Antibody Fv design against a Plantibacter YdhG-like domain-containing protein

The starting design was an antibody Fv modelled across two neighbouring patches of a YdhG-like domain-containing protein from Plantibacter. Its heavy chain lay against helices, while its light chain reached over loops and the edge of a strand.

Target: MTSAEVDAYLDSLSHQLKPVVVRLREAIMASDEGFSEHLKWKAPSFVYAGEDRVTFALHPANRIRIVLHRGVQRRADADGFRFEDPSGLVVWAAPDRGVVTFASVEAAADAEAALLELIGRWVRA

Starting design: VH: QVQLVQSGAEVKKPGASVKVSCRASGYNLSKYLTSWVRQAPGQGLEWMGWIYLKAKLTDYSQKLQGRVTMTTDTSTNTVYMELRTLQSDDTAVYYCARRIRYYTTGSKKSPDFVWGQGTTVTVSS VL: DVVMTQSPLSLPVTLGQPASISCRSSQSLLDEDGNSYLNWFQQGPGQSPRRLIYKGSNRASGVPDRFSGSGSGTDFTLKISRVEAEDVGVYYCMQDMLVPPTFGGGTKVEIK

Predicted starting complex, target first:
Amino acid sequence: MTSAEVDAYLDSLSHQLKPVVVRLREAIMASDEGFSEHLKWKAPSFVYAGEDRVTFALHPANRIRIVLHRGVQRRADADGFRFEDPSGLVVWAAPDRGVVTFASVEAAADAEAALLELIGRWVRA
Amino acid sequence: QVQLVQSGAEVKKPGASVKVSCRASGYNLSKYLTSWVRQAPGQGLEWMGWIYLKAKLTDYSQKLQGRVTMTTDTSTNTVYMELRTLQSDDTAVYYCARRIRYYTTGSKKSPDFVWGQGTTVTVSS
Amino acid sequence: DVVMTQSPLSLPVTLGQPASISCRSSQSLLDEDGNSYLNWFQQGPGQSPRRLIYKGSNRASGVPDRFSGSGSGTDFTLKISRVEAEDVGVYYCMQDMLVPPTFGGGTKVEIK
Repeated sequence: MTSAEVDAYLDSLSHQLKPVVVRLREAIMASDEGFSEHLKWKAPSFVYAGEDRVTFALHPANRIRIVLHRGVQRRADADGFRFEDPSGLVVWAAPDRGVVTFASVEAAADAEAALLELIGRWVRA
Repeated sequence: QVQLVQSGAEVKKPGASVKVSCRASGYNLSKYLTSWVRQAPGQGLEWMGWIYLKAKLTDYSQKLQGRVTMTTDTSTNTVYMELRTLQSDDTAVYYCARRIRYYTTGSKKSPDFVWGQGTTVTVSS
Repeated sequence: DVVMTQSPLSLPVTLGQPASISCRSSQSLLDEDGNSYLNWFQQGPGQSPRRLIYKGSNRASGVPDRFSGSGSGTDFTLKISRVEAEDVGVYYCMQDMLVPPTFGGGTKVEIK
């Protein structure tokens, strides 16, 4: 899939935090040459090392959720997987699946650097 | 104490521009999002857009895109809203507002805003 | 845009009697956590708007308990259990879930 698909999605997006969604998408793509992007679950999703690892969830339109995951299939190492996360940004549903939520422009924009650092560590885990 | 003080009333002819100021006191406007809303005589409120200088982000209502610009002057702690190509239906009271609380998951505190006193703009030939 | 429809547009009331204002949204305001992002505001003559209710039914700080909000999704009601003289003004519903945030046309409350 190509960035043109994601560009078209973002151009038509109706979201209260849209400028930050656009900013964060650009920042993630710029953060590492190993990222590619496409749409998954009707939202921008970022692929690293052949797998979807970071996916936006933009419903409802009053907040941004960023899902950290290791794809839809359970991996063979799921029981032994460990990831240290000192950021405080993530609510973890499992050791390898968590959600970052921003409910304001300020919170999302101000957390960009910390989010990018978190994502960089996450995709290399 | 957080306060927003707006410039005085203005009378304009169709085709002109108006620039309304909103001076913040009690906080650094560059660290917080400022919203603009207007209210035509006898009608409800209409959202115009917002500016968040810290992240260099703006968002404008689609109806006003291309005619509205929001800027800041940090030396005077002031936000400006400029509306160009004025028409008679732009006659309204214009308000700036700053959020002091926002929705959070599980929060029992209400979202709240500090409002400017309003600036009446009258567009007549 | 999400259309917010209020009724009635004008509501003459008698002091001490209940009043009820209706608001309908053209789209659901309900999120996956069960919150409905519907606000009620009051605007007195010559004043800035004041929030009364948020998330459909939660009373904002300092708002008297005679004000209550109910409803979910698309249909919402603001009730004043006993109208007082200070309750005159225009009441607006407002959604802040979908872009752009939109307001109802207002309901003018007057004492008969």

Numbering runs sequentially along each chain, and binder residues are marked heavy or light. All structures and outcomes here were computed, and none was confirmed by experiment.

Heavy L33, W50, Y52, L57 and D59 covered target P19, R23, V105, E106 and A109, and heavy K54 paired with target D110. Light D31, E32 and D33 of CDR-L1 formed salt bridges with target R63 and R65, while CDR-L3 rested on target P60 and the S14 to Q16 loop. Each mutant was made from, and compared with, the best design so far, called the parent.

With light D33S and M97F, computed binding went down sharply. Light D33 had bridged target R63 and R65, and light M97 had lain against target P60. Lost charge or a bulky ring could have been responsible, but the model could not place the mutant reliably, and both edits were dropped.

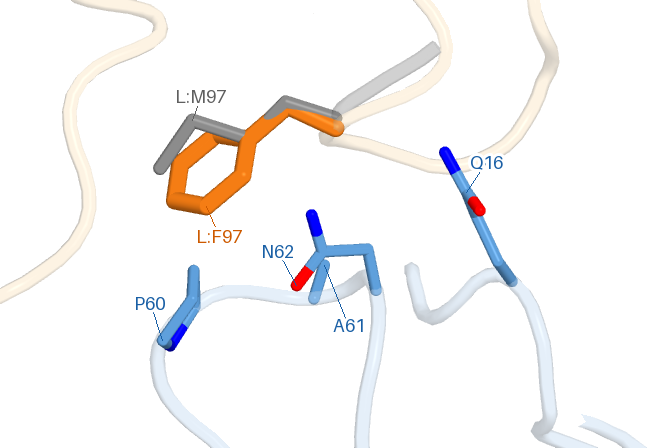
Light M97F overlaid on the parent's pose near target Q16, P60, A61 and N62, with the old side chain gray, the new one orange and target residues blue. Each close-up shows one of several predicted models, with close polar atoms joined by dashes; only those that persist from model to model count as bonds in the text.

Heavy W50F made the design far less likely to bind, by the model, and left no dependable pose. The CDR-H2 tryptophan had touched both target P19 and V105, and a smaller ring probably could not fill the space between them. The tryptophan stayed.

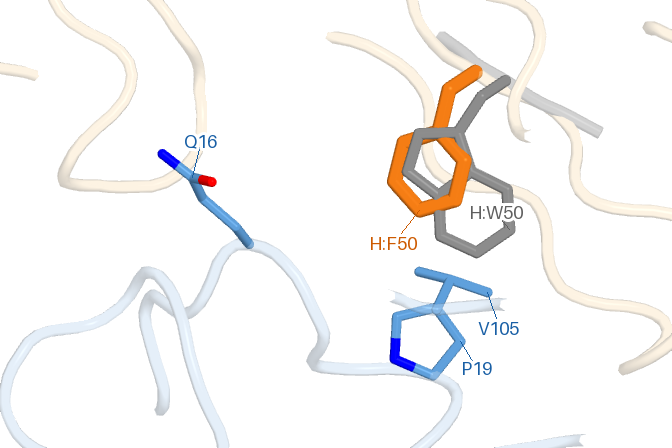
Heavy W50F overlaid on the parent's pose, with target Q16, P19 and V105.

Heavy L33V with light E32D and M97L sent computed binding up by a large margin. Heavy V33 kept the leucine's contacts with target V105 and E106, and light L97 still covered target P60. Light D32 reached both target R63 and R65, where glutamate had reached only R65. However, light D33 lost its bridge to R65, and light V99 its backbone hydrogen bond to target S14. No single edit could be credited, and all three entered the parent.

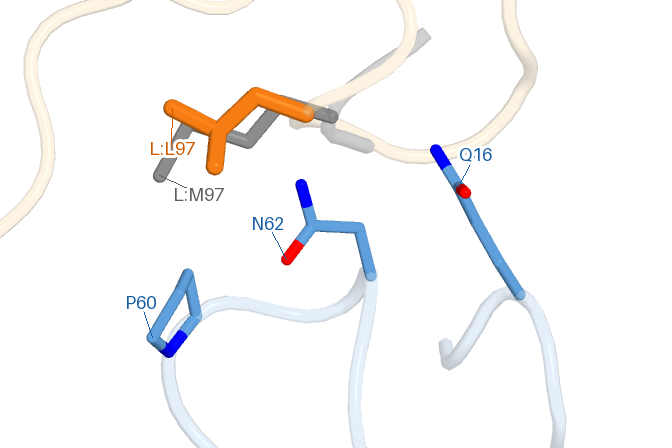
Light M97L with target Q16, P60 and N62.

The mutant carrying heavy G106N, S107G and K109Q plus light D33E was more likely to bind, by the model. The three CDR-H3 positions had no lasting target contact before or after. Light E33 bridged target R63 and R65, whereas aspartate had held only R63, and light Y37 left target N62. The longer acid was a plausible but unisolated cause. All four edits were kept.

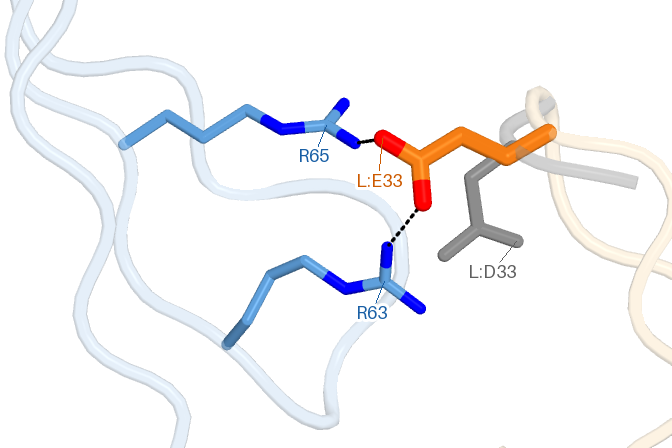
Light D33E with target R63 and R65.

After heavy Y32R, computed binding went down steeply and no credible pose remained. This CDR-H1 tyrosine had only grazed target E106, so its contacts did not explain the loss; it may have supported the loop's shape. The edit was discarded.

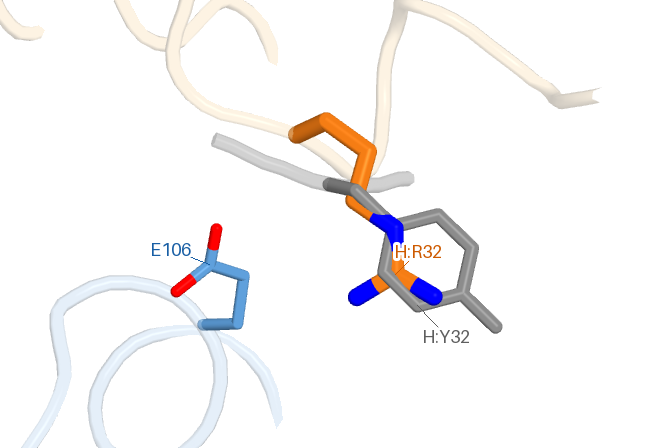
Heavy Y32R with target E106.

Light L97D took computed binding down and was not kept. The leucine had lain on target P60, but aspartate merely brushed Q16, P60, A61 and N62. Light Y37 regained target N62, while light D31 lost its bridge to target R63 and light L98 its backbone hydrogen bond to target Q16. A charged group probably made a poor partner for the nonpolar proline ring.

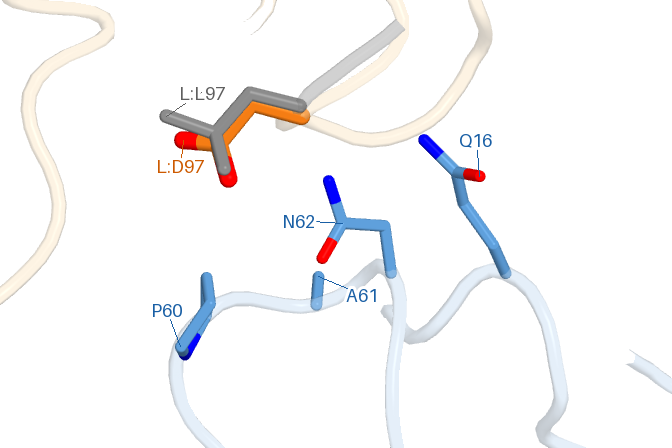
Light L97D with target Q16, P60, A61 and N62.

With heavy R101S, computed binding went up, giving a new parent. The arginine had skimmed target S104, and serine made no persistent contact. Elsewhere in CDR-H3, heavy R99 gained a salt bridge to target E106 and heavy Y103 settled against target A103 and S104. Removing a long side chain apparently let its neighbours approach.

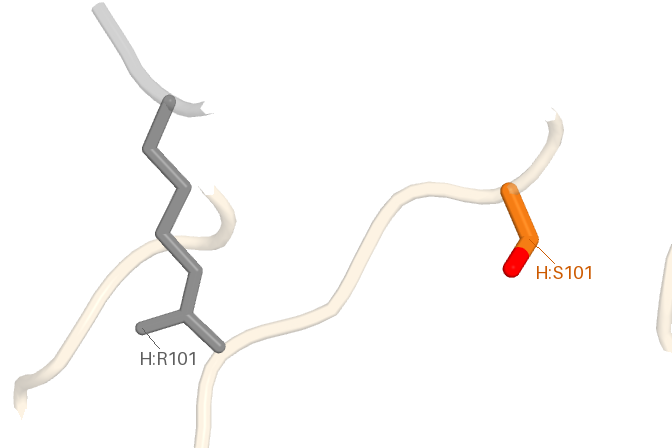
Heavy R101S, with the old binder overlaid on the new pose and no target residue close enough to draw.

Heavy Y32L with light D31N left the design much less likely to bind, by the model. Light D31 had touched target P60 and paired with R63, a salt bridge that neutral asparagine cannot form. Heavy position 32 also lost its ring again. With no trustworthy pose, the two effects could not be separated, and the parent stood.

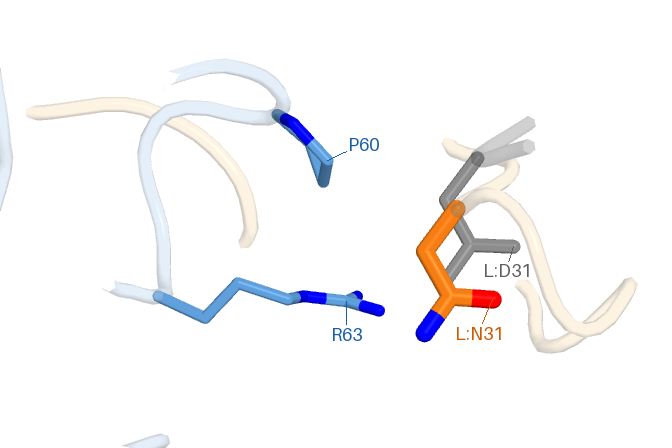
Light D31N overlaid on the parent's pose, with target P60 and R63.

For heavy Y32H, computed binding held about level. Histidine grazed target E106 as tyrosine had, although light L98 lost its backbone hydrogen bond to target Q16. Beside the arginine and leucine mutants, this suggested that an aromatic ring mattered here. The parent kept tyrosine.

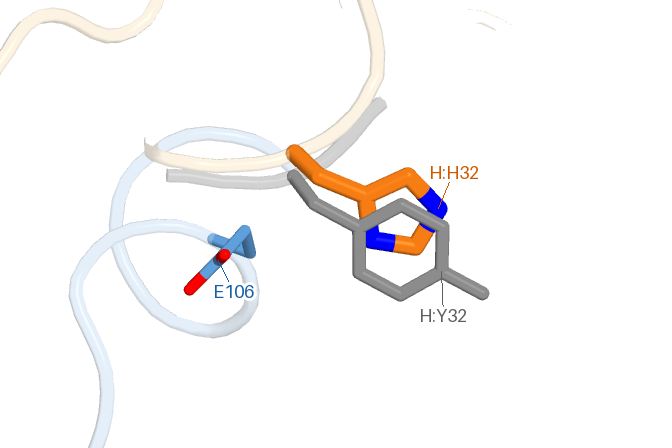
Heavy Y32H with target E106.

Computed binding went up with heavy L53Q and light V99S, and both were carried forward. Heavy position 53 made no regular target contact in either form. Light V99 had rested against target S14, H15 and Q16; serine kept the latter two and made a backbone hydrogen bond to S14. Light D96 gained a backbone hydrogen bond to target N62, while light L97 lost one to Q16. Serine may have suited this polar loop, though neither edit was tested alone.

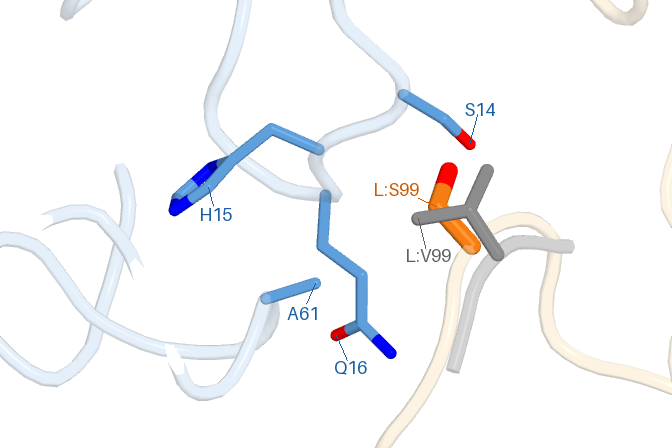
Light V99S with target S14, H15, Q16 and A61.

Heavy Y52L, K54I and D59E with light Y37F drove computed binding far down and were rejected. Heavy Y52 had covered target V105, E106, A109 and D110 and hydrogen bonded to D110, which heavy K54 also held by a salt bridge. Heavy D59 had touched target P19, and light Y37 had hydrogen bonded to target R63. Removing both polar partners of D110 was a likely cost, but the mutant had no reliable pose and its edits were not separated.

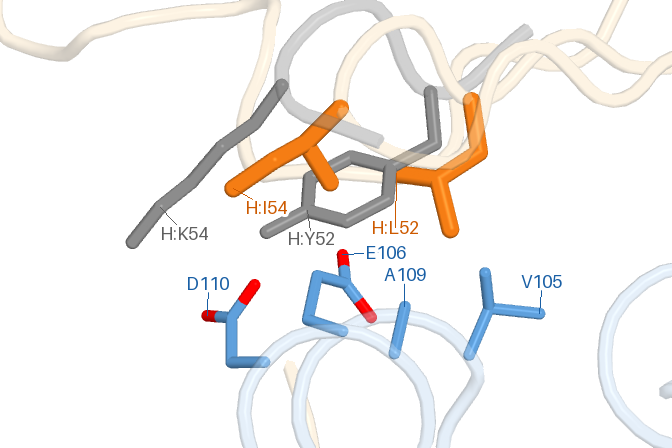
Heavy Y52L and K54I overlaid on the parent's pose, with target V105, E106, A109 and D110.

With light S36N and S99F, the design was about as likely to bind as the parent, by the model. Light position 36 stayed clear of the target. Phenylalanine lay along target S14, H15 and Q16 without serine's hydrogen bond, and light D31 slipped off target P60. Packing may have offset the missing bond. Neither edit was adopted.

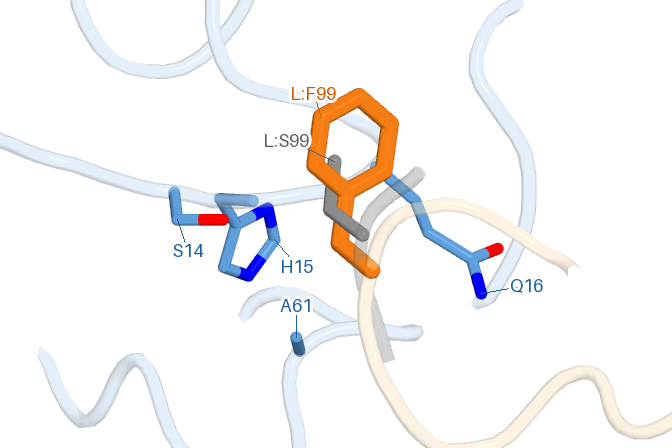
Light S99F with target S14, H15, Q16 and A61.

Heavy R99K left computed binding roughly unchanged and was set aside. Lysine did not maintain the arginine's salt bridge to target E106, and heavy Y103 lost target S104. These contacts therefore seemed dispensable, and may not have been the whole reason for the gain from heavy R101S.

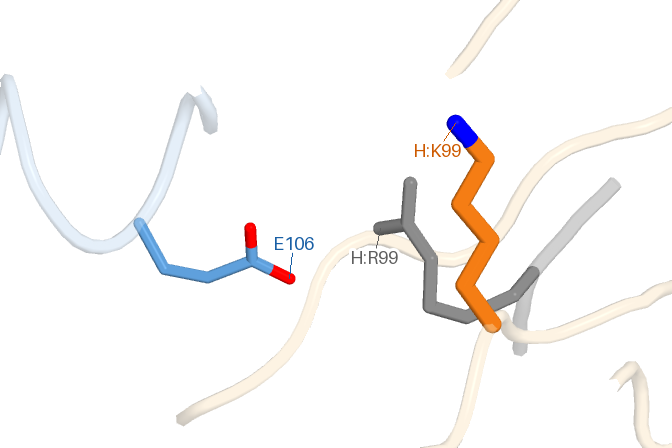
Heavy R99K with target E106.

Computed binding stayed much the same with heavy T58A and light Y37S. Heavy position 58 hardly touched target P19 either way. Light S37 lost the tyrosine's hydrogen bond to target R63 and only brushed N62. Light D32 picked up R63 and light L97 made a backbone hydrogen bond with target A61, perhaps compensating, while heavy Y103 left target S104 and light D31 left P60. The parent was retained.

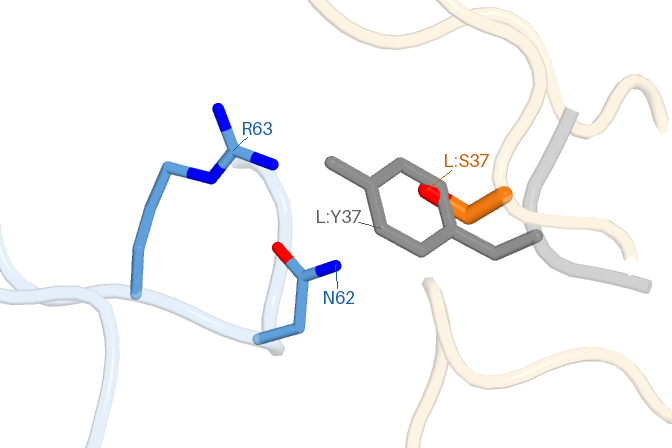
Light Y37S with target N62 and R63.

Heavy Y32H with light S99Y made binding far less likely, by the model, and both were dropped. Histidine still grazed target E106, but light Y99 lay on target P19 instead of S14, H15 and Q16. Heavy L57 lost target P19 and V20, and light D31 its bridge to R63, despite new contacts from light E33 to target P60 and light Y37 to N62. Since heavy Y32H alone had been neutral, light S99Y or the combination was the probable cause. Phenylalanine had been tolerated, so ring size alone did not explain it.

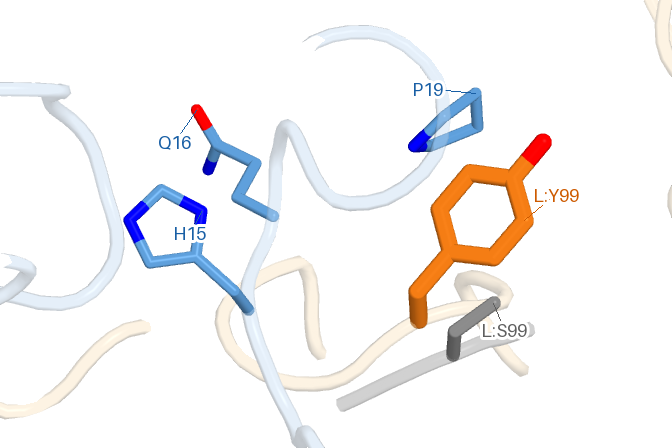
Light S99Y with target H15, Q16 and P19, with the old binder overlaid on the new pose.

The best design overall carried heavy L33V, L53Q, R101S, G106N, S107G and K109Q, and light E32D, D33E, M97L and V99S. Its computed binding was far above the start, and its interface was predicted with confidence.

Final design: VH: QVQLVQSGAEVKKPGASVKVSCRASGYNLSKYVTSWVRQAPGQGLEWMGWIYQKAKLTDYSQKLQGRVTMTTDTSTNTVYMELRTLQSDDTAVYYCARRISYYTTNGKQSPDFVWGQGTTVTVSS VL: DVVMTQSPLSLPVTLGQPASISCRSSQSLLDDEGNSYLNWFQQGPGQSPRRLIYKGSNRASGVPDRFSGSGSGTDFTLKISRVEAEDVGVYYCMQDLLSPPTFGGGTKVEIK

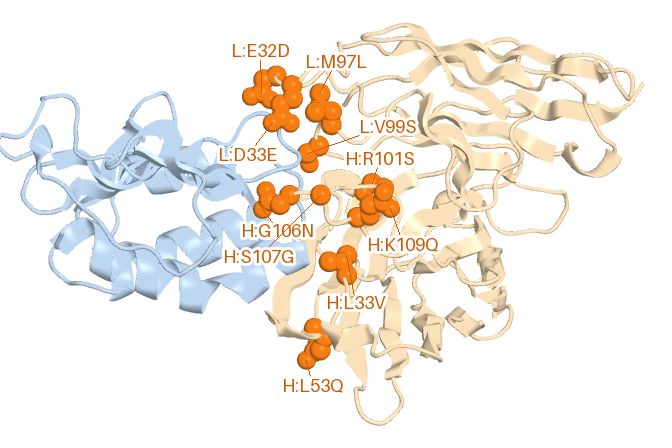
The whole final complex, with the target pale blue, the binder pale orange and side chains that differ from the start as orange spheres.

On the helical patch, the predictions favored tryptophan at heavy 50 across target P19 and V105, flanked by nonpolar heavy V33 and L57, with heavy Y52 and K54 holding target D110. An aromatic residue at heavy 32 and a small one at heavy 101 helped, probably indirectly. On the loop patch, they favored acids at light 31 to 33 facing target R63 and R65, leucine at light 97 on target P60, and serine, or perhaps phenylalanine, at light 99 beside target S14 to Q16. Heavy 99 and light 37 appeared more forgiving. The edits to avoid were a smaller ring at heavy 50, arginine at heavy 32 and an acid at light 97. On evidence from combined edits only, so were neutralizing the CDR-L1 acids, removing the partners of target D110 and placing tyrosine at light 99.